# A minibinder on a DUF951 protein, side chain by side chain

The starting design was a 92-residue minibinder that laid its strands 4, 5 and 6 against a DUF951 family protein.

Target sequence: MYQVGNFVEMKKPHACTIKSTGKKANRWEITRVGADIKIKCSNCEHVVMMGRYDFERKMNKIID

Starting design: GIIIIRYYKLGNKSVKQITKKNNILFIVTFKHNGKSFIVYVDFFKEDGKYFVSVSYKIKEGSKERRYFYMRKVKKSKFDETFNKILKEIENQ

Folding the sequences together gives this model.
Amino acid sequence: MYQVGNFVEMKKPHACTIKSTGKKANRWEITRVGADIKIKCSNCEHVVMMGRYDFERKMNKIID
Amino acid sequence: GIIIIRYYKLGNKSVKQITKKNNILFIVTFKHNGKSFIVYVDFFKEDGKYFVSVSYKIKEGSKERRYFYMRKVKKSKFDETFNKILKEIENQ
């Protein structure tokens, strides 16, 4: 189960490179859980919104 | 924040209603014409405007279809919109 305030890793990282490691960012804060899900990248603060089932298919795992 | 959760039946449909300060989320499950439906209908307020977002899944045998949409709605039309959405979905 996921809720607002959880952080998640997506199956595919977005085009956002962490300067200190050179790796693509893949840590997203969940900011809204309804029929839509909003997530915000912890590295660049980009917000993505998608439908609940699309999110569930694209999410890899809940992290800390 | 105050969260109010209610469970009830609407005909053949089971409803879990979650009411918060800025949204009302309906989780509706039912079977119709050999298909199983799970429907999320979320009425919410954002930036002084009202919206409905809808995510739903239809399972028929081994097939599964998933849909999502969002649109503006007047607060006075919430009940009408909710009923229309469910009727439209069950006919798919």

All structures and outcomes here were computed, and none was measured in an experiment.

The binder's sheet covered the target's loop residue Ala35 and the helix residues Arg52 and Tyr53. It also reached Arg32, Asp36, Lys38 and Met49 on the target's strands. Each mutant was compared with its parent, the best design up to that point, and a substitution was kept only if it ranked higher.

## Strands 5 and 6

The substitution p.Phe68Ser removed a ring on binder strand 6 that rested against the target's Asp36, Met49, Met50 and Gly51. Predicted affinity decreased relative to the parent. Serine only grazed target Gly51, Arg52 and Tyr53, and binder Met70 lost contact with Asp36. The ring probably supplied coverage that a small side chain could not.

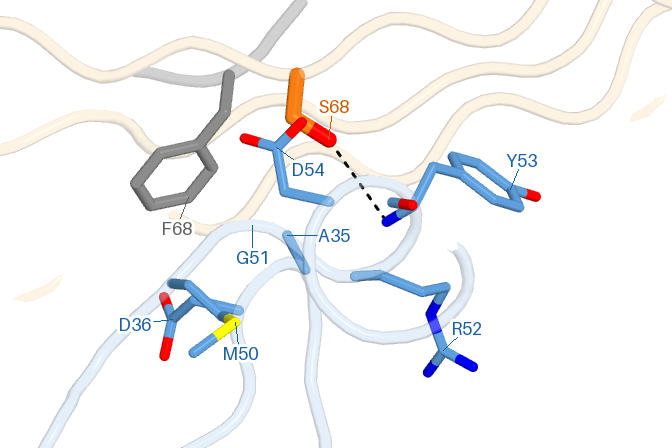
The p.Phe68Ser site, with the old side chain gray, the new one orange, and target residues including Asp36, Met50 and Gly51 blue. In every panel, a dashed line is a polar contact in that particular model; the description keeps to bonds found in a majority of the models.

On strand 5, p.Ser55Glu replaced a serine that hydrogen-bonded to the target backbone at Ala35 and Arg52 and nestled against Ala35 and Tyr53. The mutant was predicted to bind far worse. It could not be placed reliably on the target, perhaps because glutamate was too long for the space.

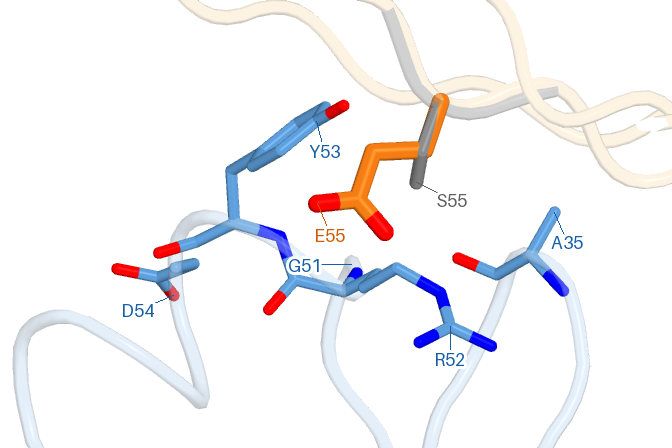
The p.Ser55Glu mutant laid onto the parent's pose, near target Ala35, Arg52 and Tyr53.

With p.Ser55Tyr, an aromatic ring took that serine's place beside Ala35 and Tyr53. The modelled grip was far looser than the parent's. No dependable pose emerged, and a clash with the nearby target backbone seemed likely.

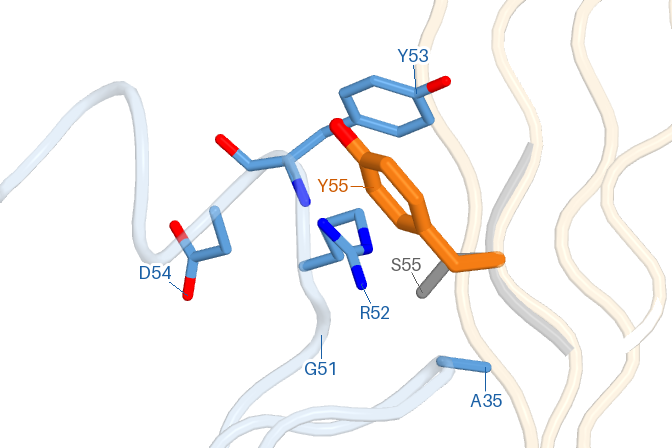
The p.Ser55Tyr mutant overlaid on the parent's pose, beside target Ala35, Arg52 and Tyr53.

## Along strand 4

The substitution p.Phe44Tyr added a hydroxyl to the binder ring lying against target Arg32. Predicted binding was about the same as the parent's, so Phe44 stayed. Tyrosine kept the Arg32 contact, although binder Met70 slipped off target Asp36. Either ring apparently suited the arginine.

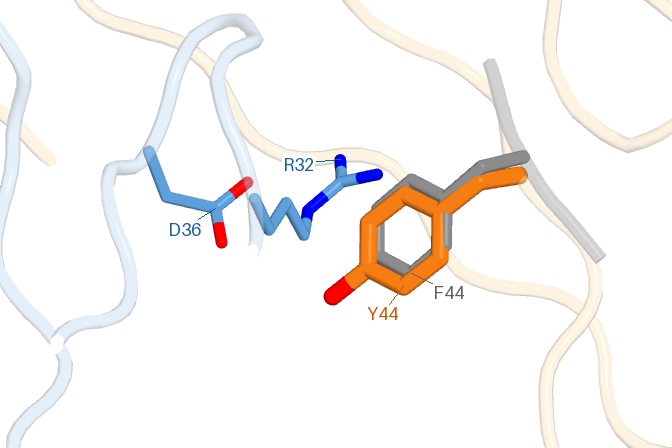
The p.Phe44Tyr site with target Arg32 and Asp36.

In p.Tyr40Glu, an acid replaced the binder ring that touched the target's Ala35, Arg52 and Tyr53. Computed affinity fell steeply. The binding arrangement was uncertain, but a negative charge near Arg52 seemed a poor trade for broad aromatic packing.

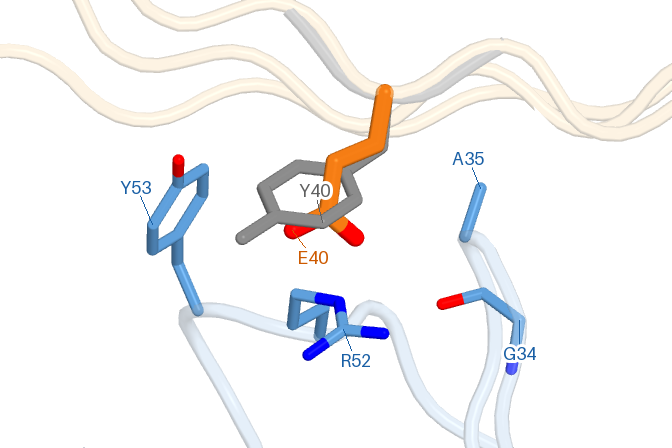
The p.Tyr40Glu mutant set onto the parent's pose, with target Ala35, Arg52 and Tyr53.

Binder Asp42 formed a salt bridge with target Arg32 and touched Ala35, while sitting near the like-charged Asp36. With p.Asp42Tyr, the binder was expected to bind far worse. It had no trustworthy pose; lost charge pairing and added bulk could both have contributed.

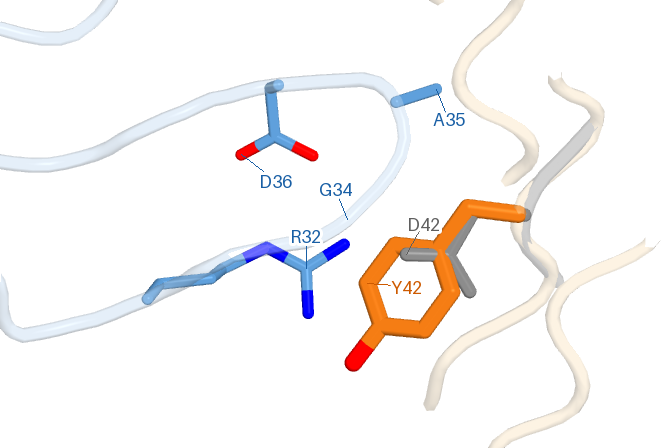
The p.Asp42Tyr mutant overlaid on the parent's pose, near target Arg32, Ala35 and Asp36.

The substitution p.Asp42Pro exchanged the same partner of Arg32 for proline. The predicted hold was much looser than the parent's, and the complex was unresolved. Proline lacks both the charge and a backbone amide hydrogen, so it may also have disturbed the sheet.

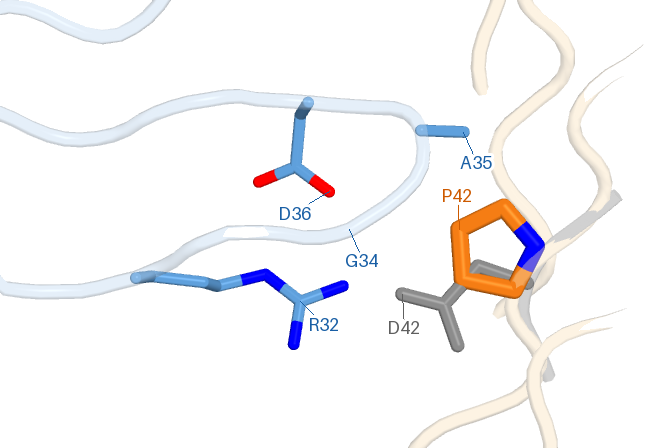
The p.Asp42Pro mutant laid onto the parent's pose, beside target Arg32, Ala35 and Asp36.

## Facing the target's helix and Lys38

Back on strand 5, p.Ser55Trp put the largest side chain where serine had met the target's Ala35, Arg52 and Tyr53. Modelled binding was far weaker than the parent's. No reliable placement was found, consistent with the crowding suspected for glutamate and tyrosine.

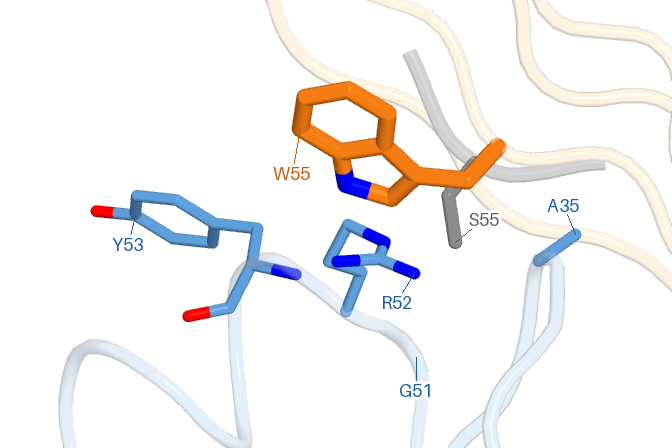
The p.Ser55Trp site with target Ala35, Gly51, Arg52 and Tyr53.

Further along, p.Lys57Pro replaced a binder lysine that leaned on target Tyr53. Predicted affinity dropped sharply. The new contacts could not be established, but proline plausibly both shortened the reach toward the ring and distorted strand 5.

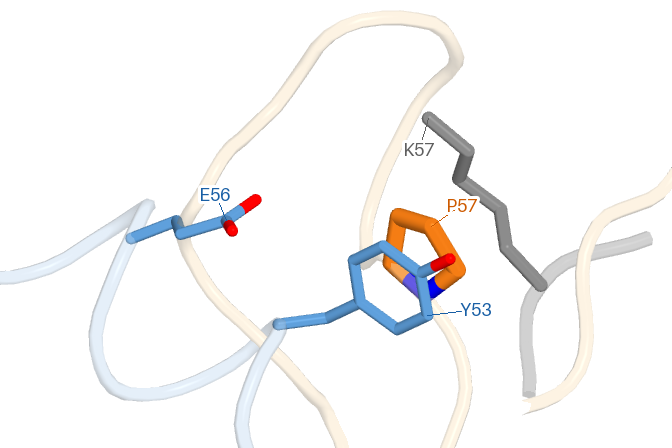
The p.Lys57Pro mutant set onto the parent's pose, with target Tyr53 and Glu56.

On strand 4, p.Glu46Tyr swapped the salt-bridge partner of target Lys38 for a neutral ring. The mutant was computed to bind far worse. Its position on the target was uncertain, suggesting that the charge pair had helped anchor the sheet.

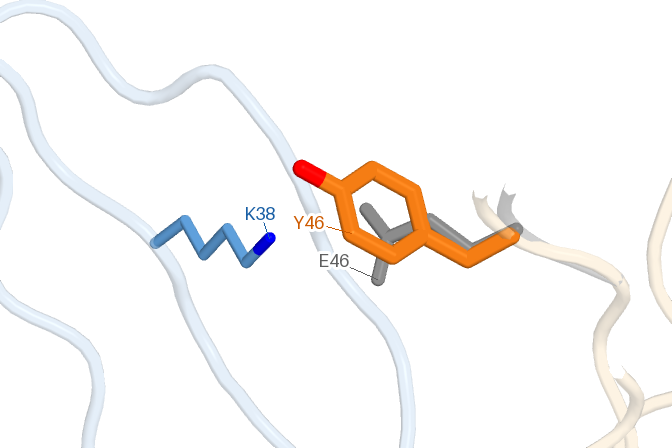
The p.Glu46Tyr mutant overlaid on the parent's pose, near target Lys38.

The substitution p.Tyr40Gln placed a neutral amide where the binder's ring had met target Ala35, Arg52 and Tyr53. The expected grip was far looser than the parent's, with no convincing pose. Since glutamate had fared similarly, loss of the ring was a likelier cause than charge.

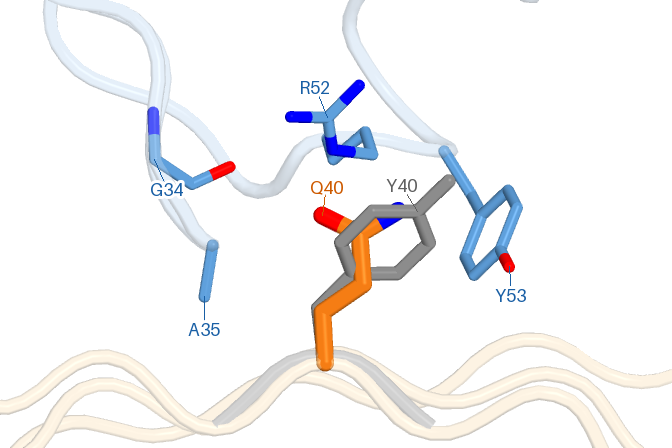
The p.Tyr40Gln mutant laid onto the parent's pose, beside target Ala35, Arg52 and Tyr53.

With p.Lys57Gln, the lysine against target Tyr53 became shorter and uncharged. Predicted binding was weaker than the parent's, though the drop was smaller than with proline. The pose was again doubtful. Lysine's long chain or positive charge may have suited the aromatic ring better.

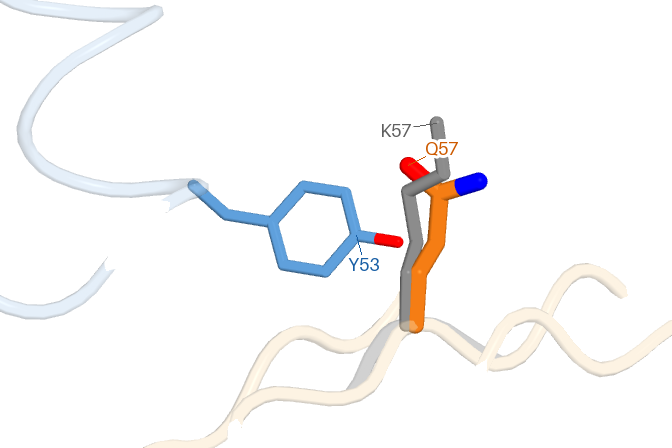
The p.Lys57Gln site with target Tyr53.

## Beside the target's Met49

On strand 6, p.Met70Lys put a charge in place of a methionine touching target Asp36 and Met49. Computed affinity was roughly maintained, and the parent was retained. Lysine merely brushed Met49, which suggested that close packing here was dispensable.

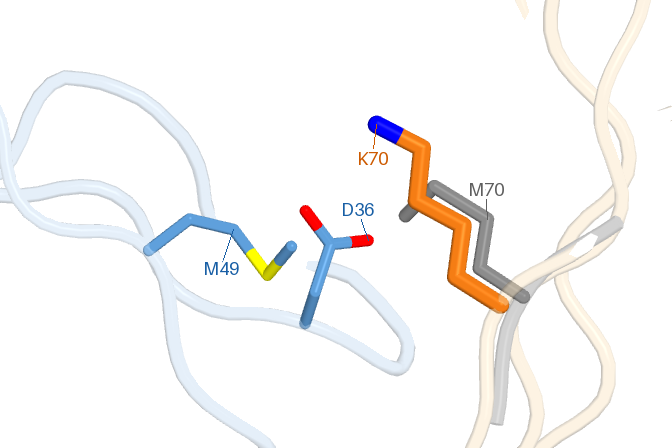
The p.Met70Lys site with target Asp36 and Met49.

In p.Met70Leu, that neighbor of Asp36 and Met49 stayed hydrophobic but became branched. This mutant was predicted to bind far worse and could not be positioned with confidence. The contacts did not explain why, though methionine and lysine share a flexible, unbranched shape that leucine lacks.

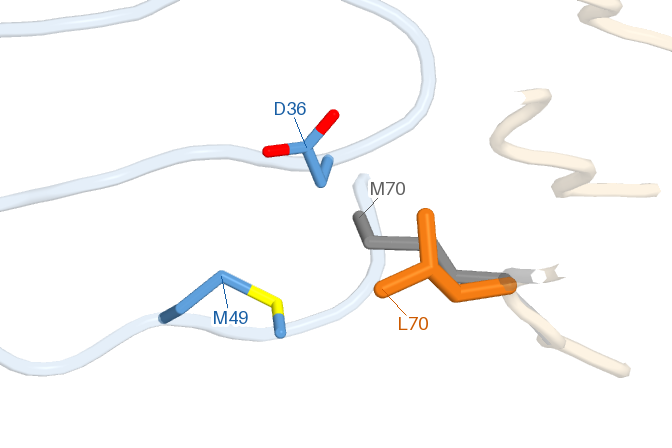
The p.Met70Leu mutant set onto the parent's pose, with target Asp36 and Met49.

## Around the target's Ala35

The substitution p.Ser55Ala removed the binder hydroxyl that bonded to the backbone of target Ala35 and Arg52. The modelled grip was tighter, and this mutant became the parent. Alanine still fitted against Ala35 and Tyr53 without those hydrogen bonds, while binder Asp42 lost its Ala35 contact. Burying a hydroxyl means stripping away its water, and serine's bonds may not have repaid that cost.

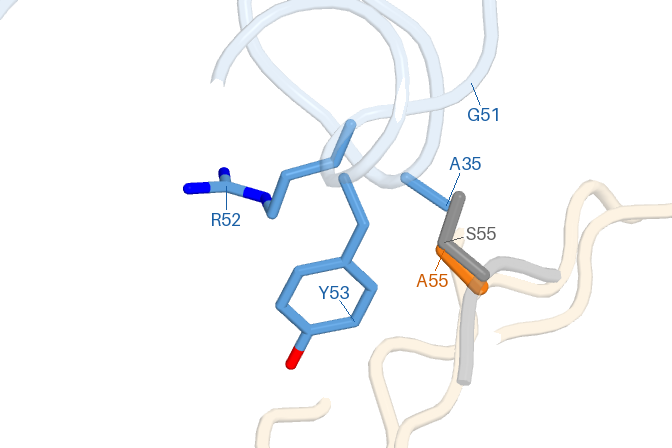
The p.Ser55Ala site with target Ala35, Gly51, Arg52 and Tyr53.

On this new background, p.Tyr40Ile offered target Ala35, Arg52 and Tyr53 an aliphatic side chain in place of the ring. Predicted binding was far weaker than the parent's, and no reliable pose resulted. Together with glutamate and glutamine, this pointed to a need for tyrosine's reach and flat shape, beyond hydrophobicity alone.

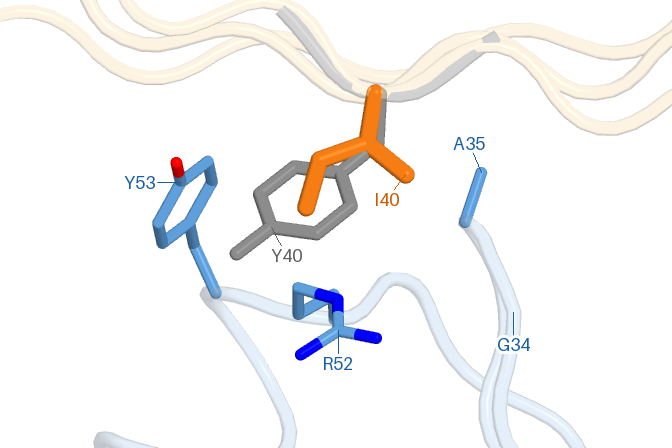
The p.Tyr40Ile mutant overlaid on the parent's pose, near target Ala35, Arg52 and Tyr53.

The substitution p.Asp42Glu lengthened the binder acid that paired with target Arg32 near Asp36. Predicted affinity decreased. Glutamate kept the salt bridge, remained close to Asp36 and gained a hydrogen bond to the Ala35 backbone. However, binder Phe44 came away from Arg32, and binder Ala55 from target Tyr53, so the extra length probably disrupted neighboring packing.

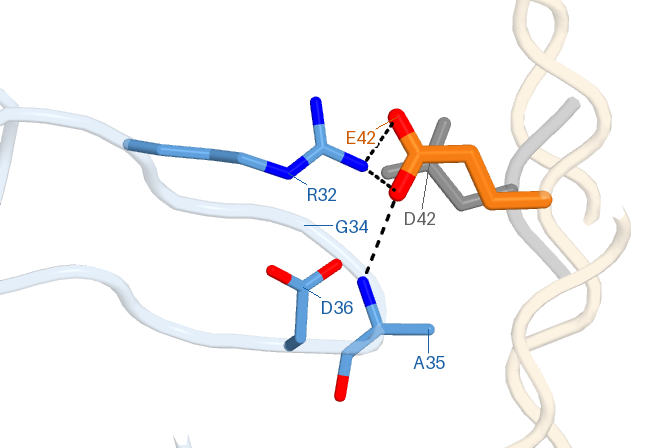
The p.Asp42Glu site with target Arg32, Ala35 and Asp36.

## The rim of the interface

On strand 6, p.Arg66Asp reversed the charge of a binder residue that lay against target Tyr53 and, in the starting design, near target Arg57. The mutant was predicted to bind better and became the parent. Aspartate preserved the Tyr53 contact and formed a salt bridge with Arg57, the likely source of the gain.

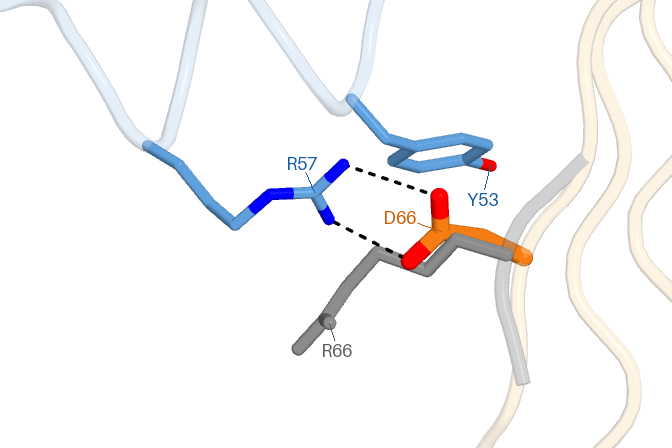
The p.Arg66Asp site with target Tyr53 and Arg57.

On strand 3, p.Asn23Gln extended a binder amide that only skimmed target Arg32. The computed grip was tighter than the parent's, and the substitution was kept. Glutamine hydrogen-bonded to the backbone of target Val33. Binder Asp42 also gained packing against target Gly34 and Ala35 and a hydrogen bond to the Ala35 backbone, suggesting that the added reach helped seat the sheet against this loop.

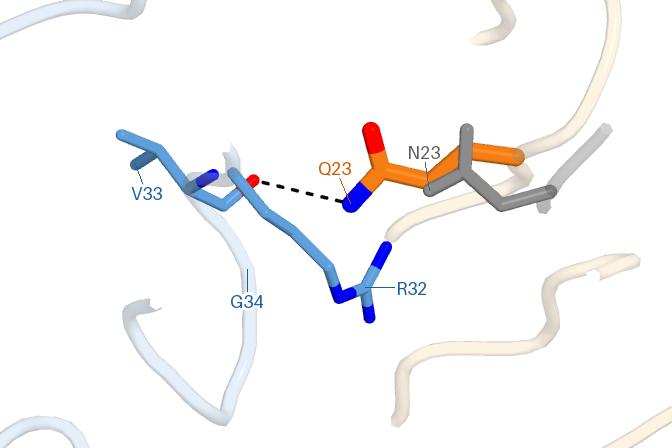
The p.Asn23Gln site with target Arg32, Val33 and Gly34.

## The interface as a whole

The best design of the series carried p.Ser55Ala, p.Arg66Asp and p.Asn23Gln. It ranked far above the start, and its interface was predicted with confidence.

Final design: GIIIIRYYKLGNKSVKQITKKNQILFIVTFKHNGKSFIVYVDFFKEDGKYFVSVAYKIKEGSKERDYFYMRKVKKSKFDETFNKILKEIENQ

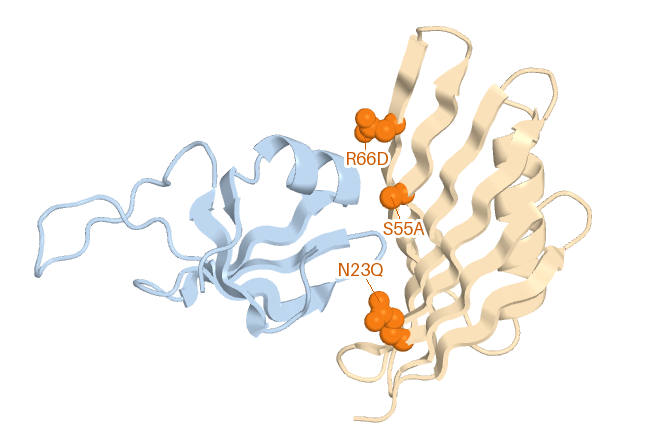
The whole final complex, with the target pale blue, the binder pale orange, and side chains that differ from the start as orange spheres.

Around the target's Ala35 and Tyr53, the predictions favored a tyrosine at binder position 40 and a very small residue at 55, with alanine ahead of serine. They also favored phenylalanine at 68, spanning target Asp36, Met49 and Gly51, and lysine at 57 against Tyr53. Either phenylalanine or tyrosine served at 44, and either methionine or lysine at 70.

For the target's positive charges, the predictions favored matching acids on the binder: Asp42 for Arg32, Glu46 for Lys38 and Asp66 for Arg57. Length mattered too, with the shorter aspartate preferred at 42 and the longer glutamine at 23, where it reached the target backbone.

They argued against bulk at binder position 55, removing the rings at 40 or 68, trading the acids at 42 or 46 for tyrosine, leucine at 70, and proline at strand positions 42 and 57.